Mutating a minibinder against a hemerythrin-like protein

Target, a hemerythrin-like metal-binding protein from Maridesulfovibrio: MTKINPHDPLHTGIGIIDSQHQMFFTLLKKIKDHNFKQNPDGLSDIIDELHLYTLFHFETEEKLLEEYNAPEIEKHKKMHAMMADKIEEYRLHIMTDSCILTEEISIFLENWLVDHIQNTDIKAFASI

Starting binder: MSRYARRLKRVIKRFLEKVKDELDDDDYEEFKERIESIPEDDEGDFNRQMADILVEIIRKLRQ

Here is the predicted structure of the unmutated complex.
Amino acid sequence: MTKINPHDPLHTGIGIIDSQHQMFFTLLKKIKDHNFKQNPDGLSDIIDELHLYTLFHFETEEKLLEEYNAPEIEKHKKMHAMMADKIEEYRLHIMTDSCILTEEISIFLENWLVDHIQNTDIKAFASI
Amino acid sequence: MSRYARRLKRVIKRFLEKVKDELDDDDYEEFKERIESIPEDDEGDFNRQMADILVEIIRKLRQ
């Protein structure tokens, strides 16, 4: 497996996983930068895509880690399930309440993702 | 759903093209056909099938 960038602090060494993390950050930036006044309906489309992509990413990661017998996979899955539930909660609030602070949501999710990659994903993929 | 599925297929096909030279031709053509053939009508089923294909691609690359 070819490493993309050994100096990237978020680099797991699995190219498709690293690409999925980049897409996740791209979607979070779209939420943070969303101009609700200019495009009020566009936010729900972005959050729907984030939700679906999150589920896809977590499933890909979990299947890969299971394939190679990563330690503590059940704890890892619990972390993913908790975040997936949180993103669903935001999605439902956006669809029913147009006064949600998109910057606060994006910052929370970005901080979680950075911490999760650095402290959980990198260690998991290094062990396999 | 159909916009998400088409975008995801495009992203995954792009990944497959990046690793094409590391796969034998039969495997590449099989993965390409499987990606295109995934039904787009159930979000969970679509995500699961796409994730399965990715894991199989990674398995071939690590051989």

All structures and binding outcomes here are computed, so experiments might show something different.

Variant 1. Is the binder worse than the starting design after mutating its Tyr4 to Gln, Asp26 to Glu, Leu54 to Ala and Arg59 to Pro? Prediction: yes, it binds worse. The model cannot place it reliably on the target. Originally, Tyr4 lies against target Leu52 and Tyr53, Leu54 meets target Ile16, Phe56 and Thr60, and Arg59 forms a salt bridge with target Glu67; Asp26 has no lasting contact. Proline removes that positive charge and could disrupt helix 3, but no mutation can be blamed individually. The starting design remains the current lead.

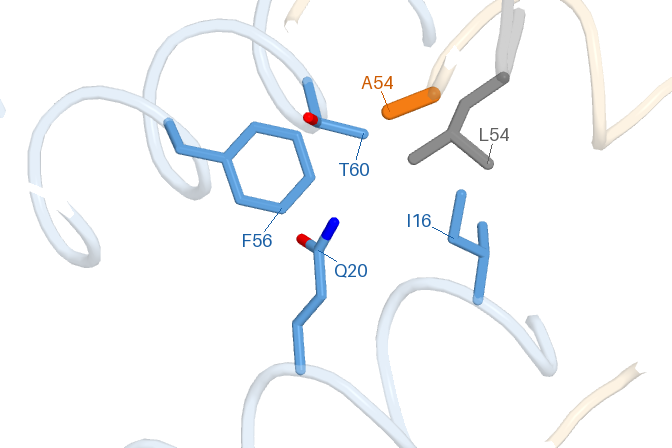
Binder Leu54 to Ala near target Ile16, Phe56 and Thr60, with the old side chain gray, the new one orange and target residues blue. These views use one predicted model apiece and draw its polar contacts as dashes; the text goes by what most predictions agree on, which may be fewer bonds.

Variant 2. Could you say whether Phe15 to Tyr is a favourable mutation? Prediction: yes, favourable. Both rings rest against target Ile16 from helix 1, and binder Leu8 now also reaches target Tyr53. The added hydroxyl shows no hydrogen bond to the target here, so the benefit may come from a subtle reseating of the helix. This variant becomes the current lead.

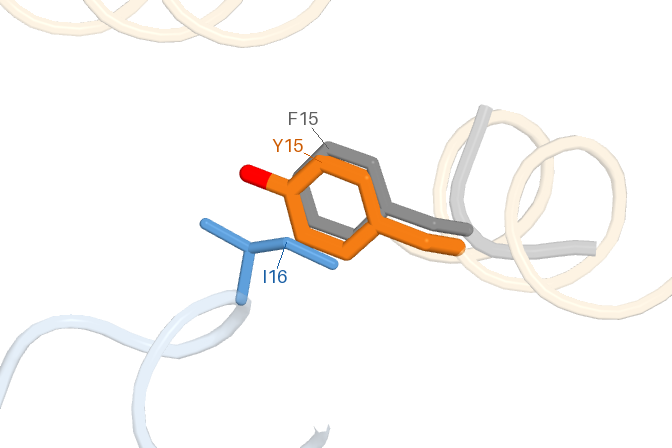
Binder Phe15 to Tyr beside target Ile16.

Variant 3. Does Val55 to Asn make a better binder? Prediction: no, a far worse one. In the current lead, this helix 3 valine nestles against target Lys63, Leu64 and Glu67; with asparagine, no dependable complex emerges. The leucine and the carbon stems of the two charged residues probably form a greasy surface that cannot satisfy a polar amide. Val55 stays.

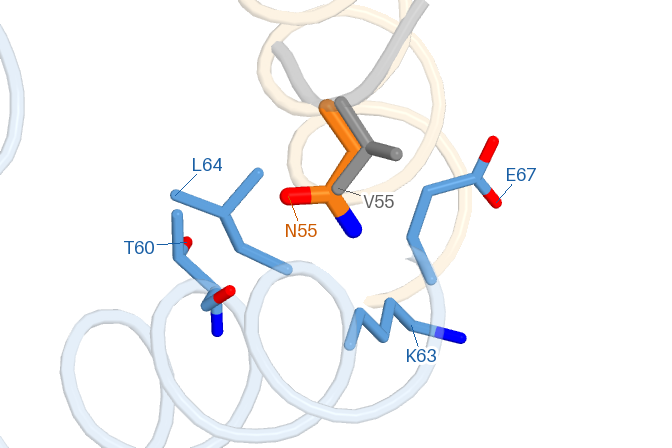
Binder Val55 to Asn, laid onto the earlier design's pose, with target Lys63, Leu64 and Glu67.

Variant 4. Is the binder worse than the current lead after Tyr4 to Trp? Prediction: yes, it binds worse. Tryptophan still touches target Leu52 and Tyr53 and adds Glu49, but tyrosine's hydrogen bond to the backbone of target Leu52 disappears. Binder Leu8 also loses target Tyr53. A larger ring apparently cannot make up for a well-placed hydrogen bond, and Tyr4 is kept.

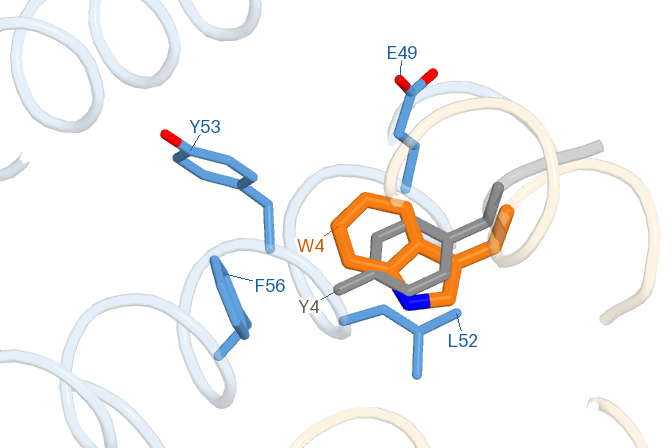
Binder Tyr4 to Trp among target Glu49, Leu52, Tyr53 and Phe56.

Variant 5. Would you call Leu54 to Arg favourable? Prediction: no, strongly unfavourable. Leucine sits against target Ile16, Phe56 and Thr60, whereas the arginine variant finds no convincing placement. A long, charged side chain would likely crowd this mostly nonpolar patch and give up water without gaining a partner. The current lead stands.

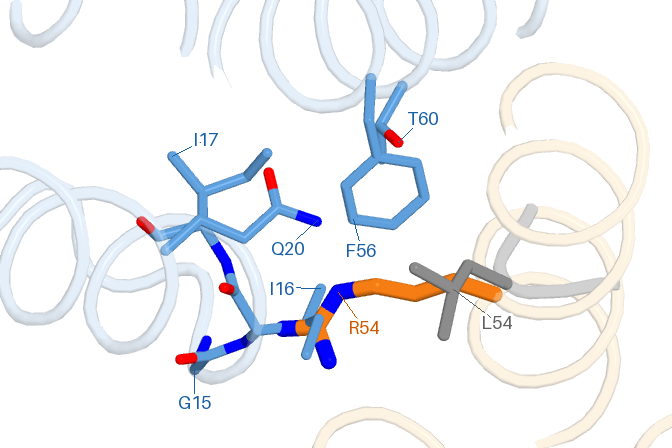
Binder Leu54 to Arg, laid onto the earlier design's pose, with target Ile16, Gln20, Phe56 and Thr60.

Variant 6. Do Leu8 to Val, Arg48 to Tyr, Ala51 to Tyr and Leu54 to Val make a better binder? Prediction: no, a far worse one. Its position on the target becomes uncertain. In the current lead, Leu8 touches target Tyr53 and Phe56, Arg48 touches target Glu59, and Ala51 fits against target Glu59, Thr60 and Lys63, near Leu54's patch. Tyrosine may be too bulky for the alanine's place, though the four effects cannot be separated. None is kept.

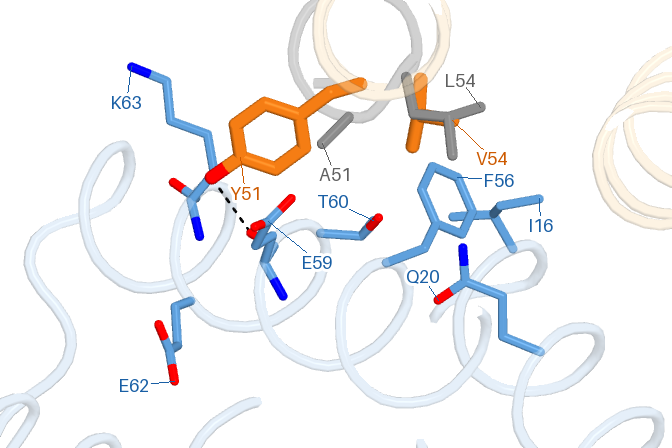
Binder Ala51 to Tyr and Leu54 to Val, with target Ile16, Phe56, Glu59, Thr60 and Lys63.

Variant 7. Is the binder worse after Tyr4 to Gln, Ile12 to Val, Ser37 to Ala and Glu43 to Ala? Prediction: yes, it binds worse. Gln4 leaves target Leu52 and Tyr53 for target Asp48 and Glu49, hydrogen-bonding to Asp45. Ala43 loses glutamate's contact with target Leu52, Val12 makes firmer contact with target Phe56, and position 37 stays off the interface. Binder Arg48 also loses target Glu59, and binder Arg62 its hydrogen bond to the backbone of target Ile128. These losses plausibly outweigh the gains, and the current lead is unchanged.

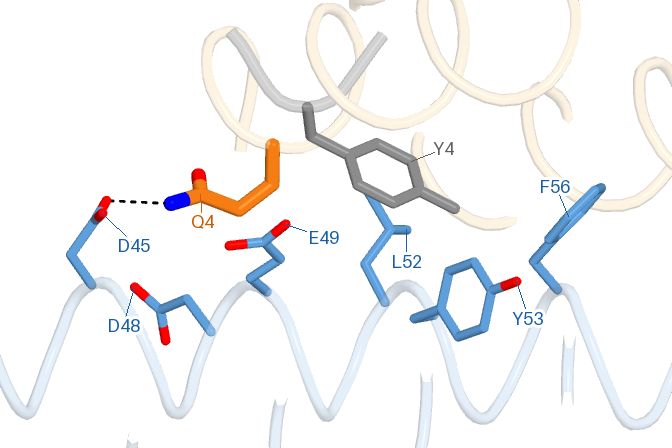
Binder Tyr4 to Gln, with target Asp45, Asp48, Glu49, Leu52 and Tyr53.

Variant 8. Could you say whether Ile58 to Gly is favourable? Prediction: no, strongly unfavourable. Isoleucine spans target Ile16 and Leu64, while glycine reaches neither, and binder Arg62 again loses its bond to target Ile128. Removing the side chain probably leaves a hydrophobic gap and may loosen the end of helix 3. The mutation is dropped.

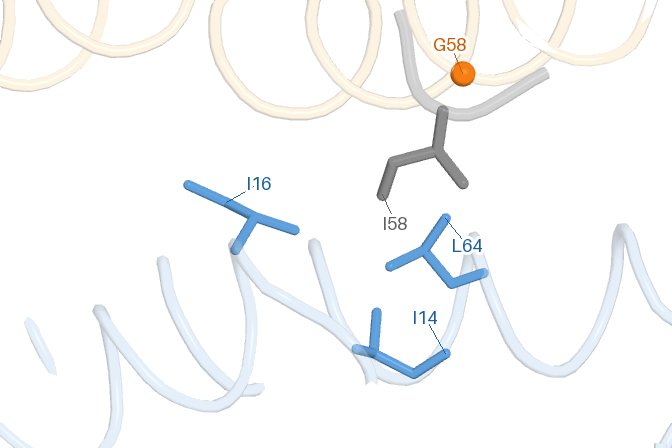
Binder Ile58 to Gly beside target Ile14, Ile16 and Leu64.

Variant 9. Do Arg7 to Tyr, Arg48 to Gly, Ala51 to Met and Arg62 to Lys make a better binder? Prediction: no, a far worse one. No reliable binding arrangement is found. The mutations remove Arg7's salt bridge with target Glu49, strip away the side chain meeting target Glu59, enlarge Ala51 and alter the residue touching target Tyr68 and Ile128. Any of these could matter, and all are discarded.

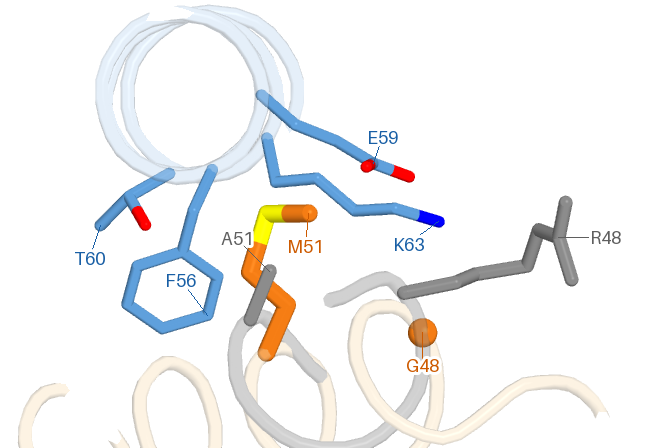
Binder Ala51 to Met and Arg48 to Gly, with target Phe56, Glu59, Thr60 and Lys63.

Variant 10. Is the binder worse after Met1 to Glu, Leu8 to Lys, Ala51 to Leu and Leu54 to Ala? Prediction: yes, it binds far worse. Again the model settles on no trustworthy complex. Met1 has no regular contact to lose, but lysine brings charge to where Leu8 meets target Tyr53 and Phe56. Every enlargement of Ala51 so far accompanies a large predicted loss, suggesting limited room, although none is tested alone. The current lead stays.

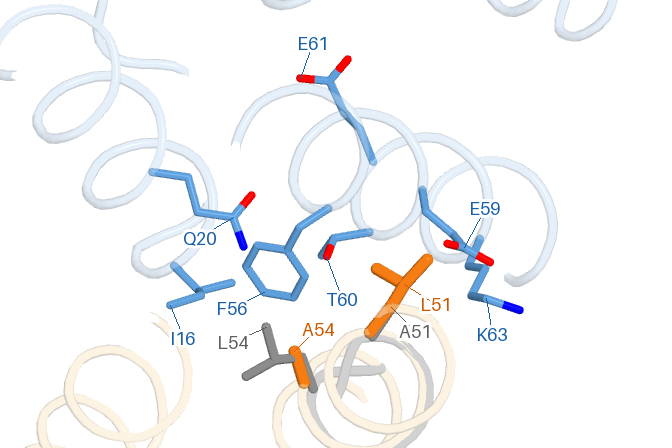
Binder Ala51 to Leu and Leu54 to Ala, laid onto the earlier design's pose, with target Ile16, Phe56, Glu59, Thr60 and Lys63.

Variant 11. Would you call Val11 to Lys favourable? Prediction: yes, strongly favourable. Valine on helix 1 only grazes target Met23, while lysine lies against it. Its long carbon stem can plausibly cover the methionine while leaving the charged tip in water, though this contact hardly explains so large a gain. This variant becomes the current lead.

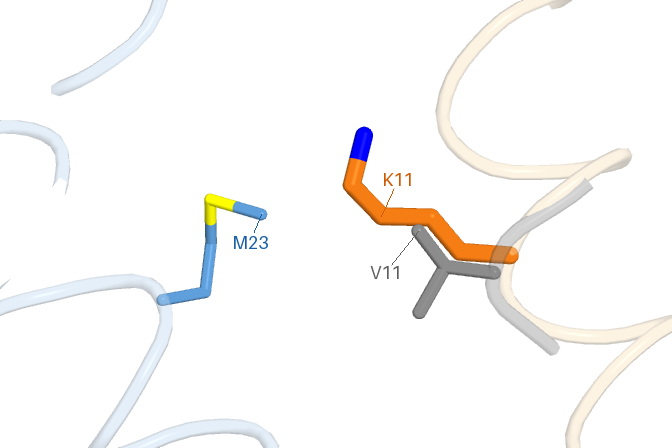
Binder Val11 to Lys beside target Met23.

Variant 12. Do Ile12 to Thr, Lys13 to Leu, Leu54 to Ala and Ile58 to Val make a better binder? Prediction: yes, they do. Thr12 gives up target Phe56, and position 13 remains off the interface. Ala54 keeps only target Ile16, while Val58 holds target Leu64 and trades Ile16 for Ile14. Binder Tyr15 gains contact with target Gly15 and a hydrogen bond to the Ile16 backbone, and binder Arg7 settles against target Glu49. Smaller side chains may let the helices seat differently, but the credit belongs to the set. All four enter the current lead, showing that Ala54 can be accommodated.

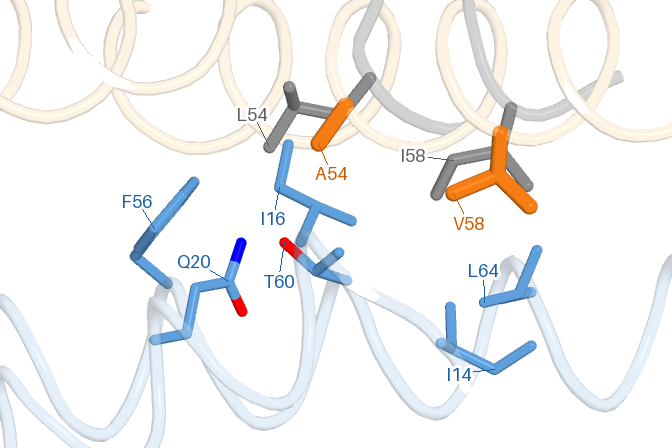
Binder Ile58 to Val and Leu54 to Ala, with target Ile14, Ile16, Phe56, Thr60 and Leu64.

Variant 13. Is the binder worse after Tyr4 to Phe, Tyr15 to Leu, Val55 to Ile and Leu61 to Asn? Prediction: yes, it binds far worse. Its placement is too uncertain to read new contacts. Both replaced tyrosines hydrogen-bond to target backbone, at Leu52 and Ile16, and losing their hydroxyls is a plausible but unisolated cause. Isoleucine also adds bulk by target Lys63 and Leu64, whereas Leu61 has no lasting target contact. None is adopted.

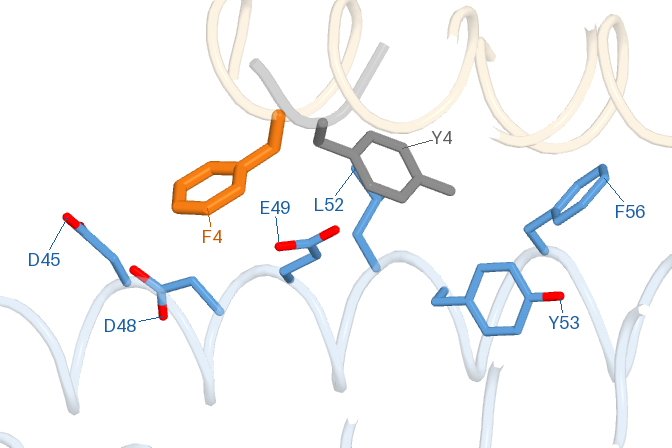
Binder Tyr4 to Phe, with target Glu49, Leu52, Tyr53 and Phe56.

Variant 14. Could you say whether Leu8 to Tyr is favourable? Prediction: no, unfavourable. Tyrosine keeps target Tyr53, reaches Met23 and hydrogen-bonds to Glu49, but it abandons target Phe56. Binder Ala54 also loses target Ile16. The larger ring seems to gain peripheral contacts at the expense of the hydrophobic centre, so Leu8 stays.

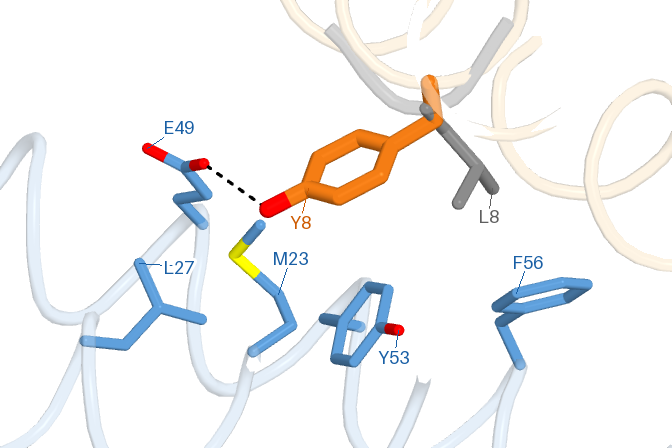
Binder Leu8 to Tyr among target Met23, Glu49, Tyr53 and Phe56.

Variant 15. Does Tyr4 to Gln alone make a better binder? Prediction: no, a worse one. Glutamine again turns toward target Asp45, Asp48 and Glu49. Binder Met1 and Leu8 pick up target Leu52, and binder Arg7 pairs with target Asp45 and leaves the like-charged Lys30. However, binder positions 4 and 47 both lose hydrogen bonds to the backbone of target Leu52, and binder Ala51 loses target Phe56. Tyrosine appears to hold this region in register, and it is retained.

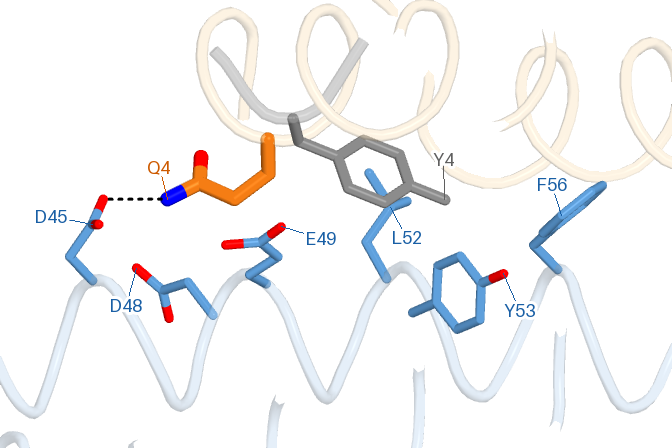
Binder Tyr4 to Gln, with target Asp45, Asp48, Glu49, Leu52, Tyr53 and Phe56.

Variant 16. Is the binder worse after Val19 to Ile, Glu22 to Asp, Met50 to Ala and Leu61 to Glu? Prediction: no, it binds about the same. Positions 19, 22 and 61 stay clear of the target, and Ala50 still touches target Phe56 as methionine does. The preserved contact may explain the tolerance. The current lead is unchanged.

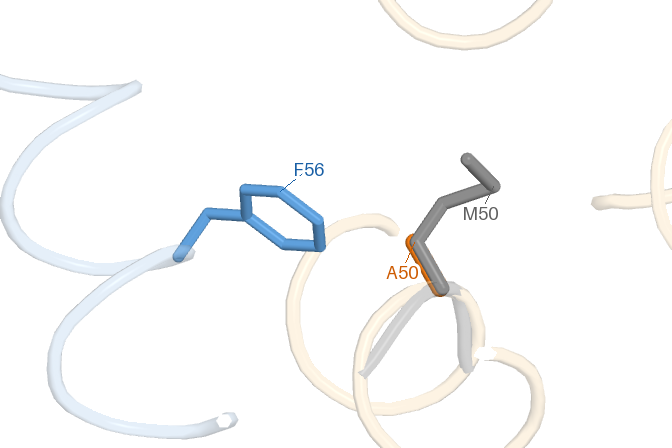
Binder Met50 to Ala beside target Phe56.

The best design overall is variant 12, carrying Lys11, Thr12, Leu13, Tyr15, Ala54 and Val58. It is predicted to bind far better than the starting design, with a confidently modelled interface.

Final binder: MSRYARRLKRKTLRYLEKVKDELDDDDYEEFKERIESIPEDDEGDFNRQMADIAVEIVRKLRQ

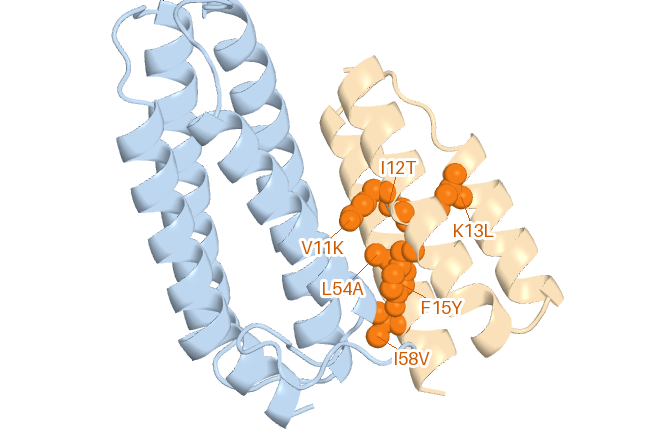
The final complex, with the target pale blue, the binder pale orange and side chains that differ from the start as orange spheres.

What does this target want? The predictions favor coverage of target Ile16, Leu52, Tyr53, Phe56 and Leu64 by binder helices 1 and 3. On helix 1, they favor Tyr4 and Tyr15, each offering a ring and a hydrogen bond to target backbone, with a medium-sized hydrophobic Leu8 between them. Lys11 brings a large predicted gain, although its contact with target Met23 is not a steady feature of the final model.

On helix 3, they favor compact nonpolar side chains: Ala51, Val55 and, as part of a combined change, Ala54 and Val58. Binder Asn47 hydrogen-bonds to the backbone of target Leu52, and binder Arg62 to that of Ile128. Binder Arg7, Asp52 and Arg59 supply complementary charges for target Glu49, Lys63 and Glu67.

The predictions argue against arginine at binder position 54, asparagine at 55, glycine at 58, tyrosine at 8, and tryptophan or glutamine at 4. Enlarging Ala51 also looks risky, though that evidence comes only from combined mutations.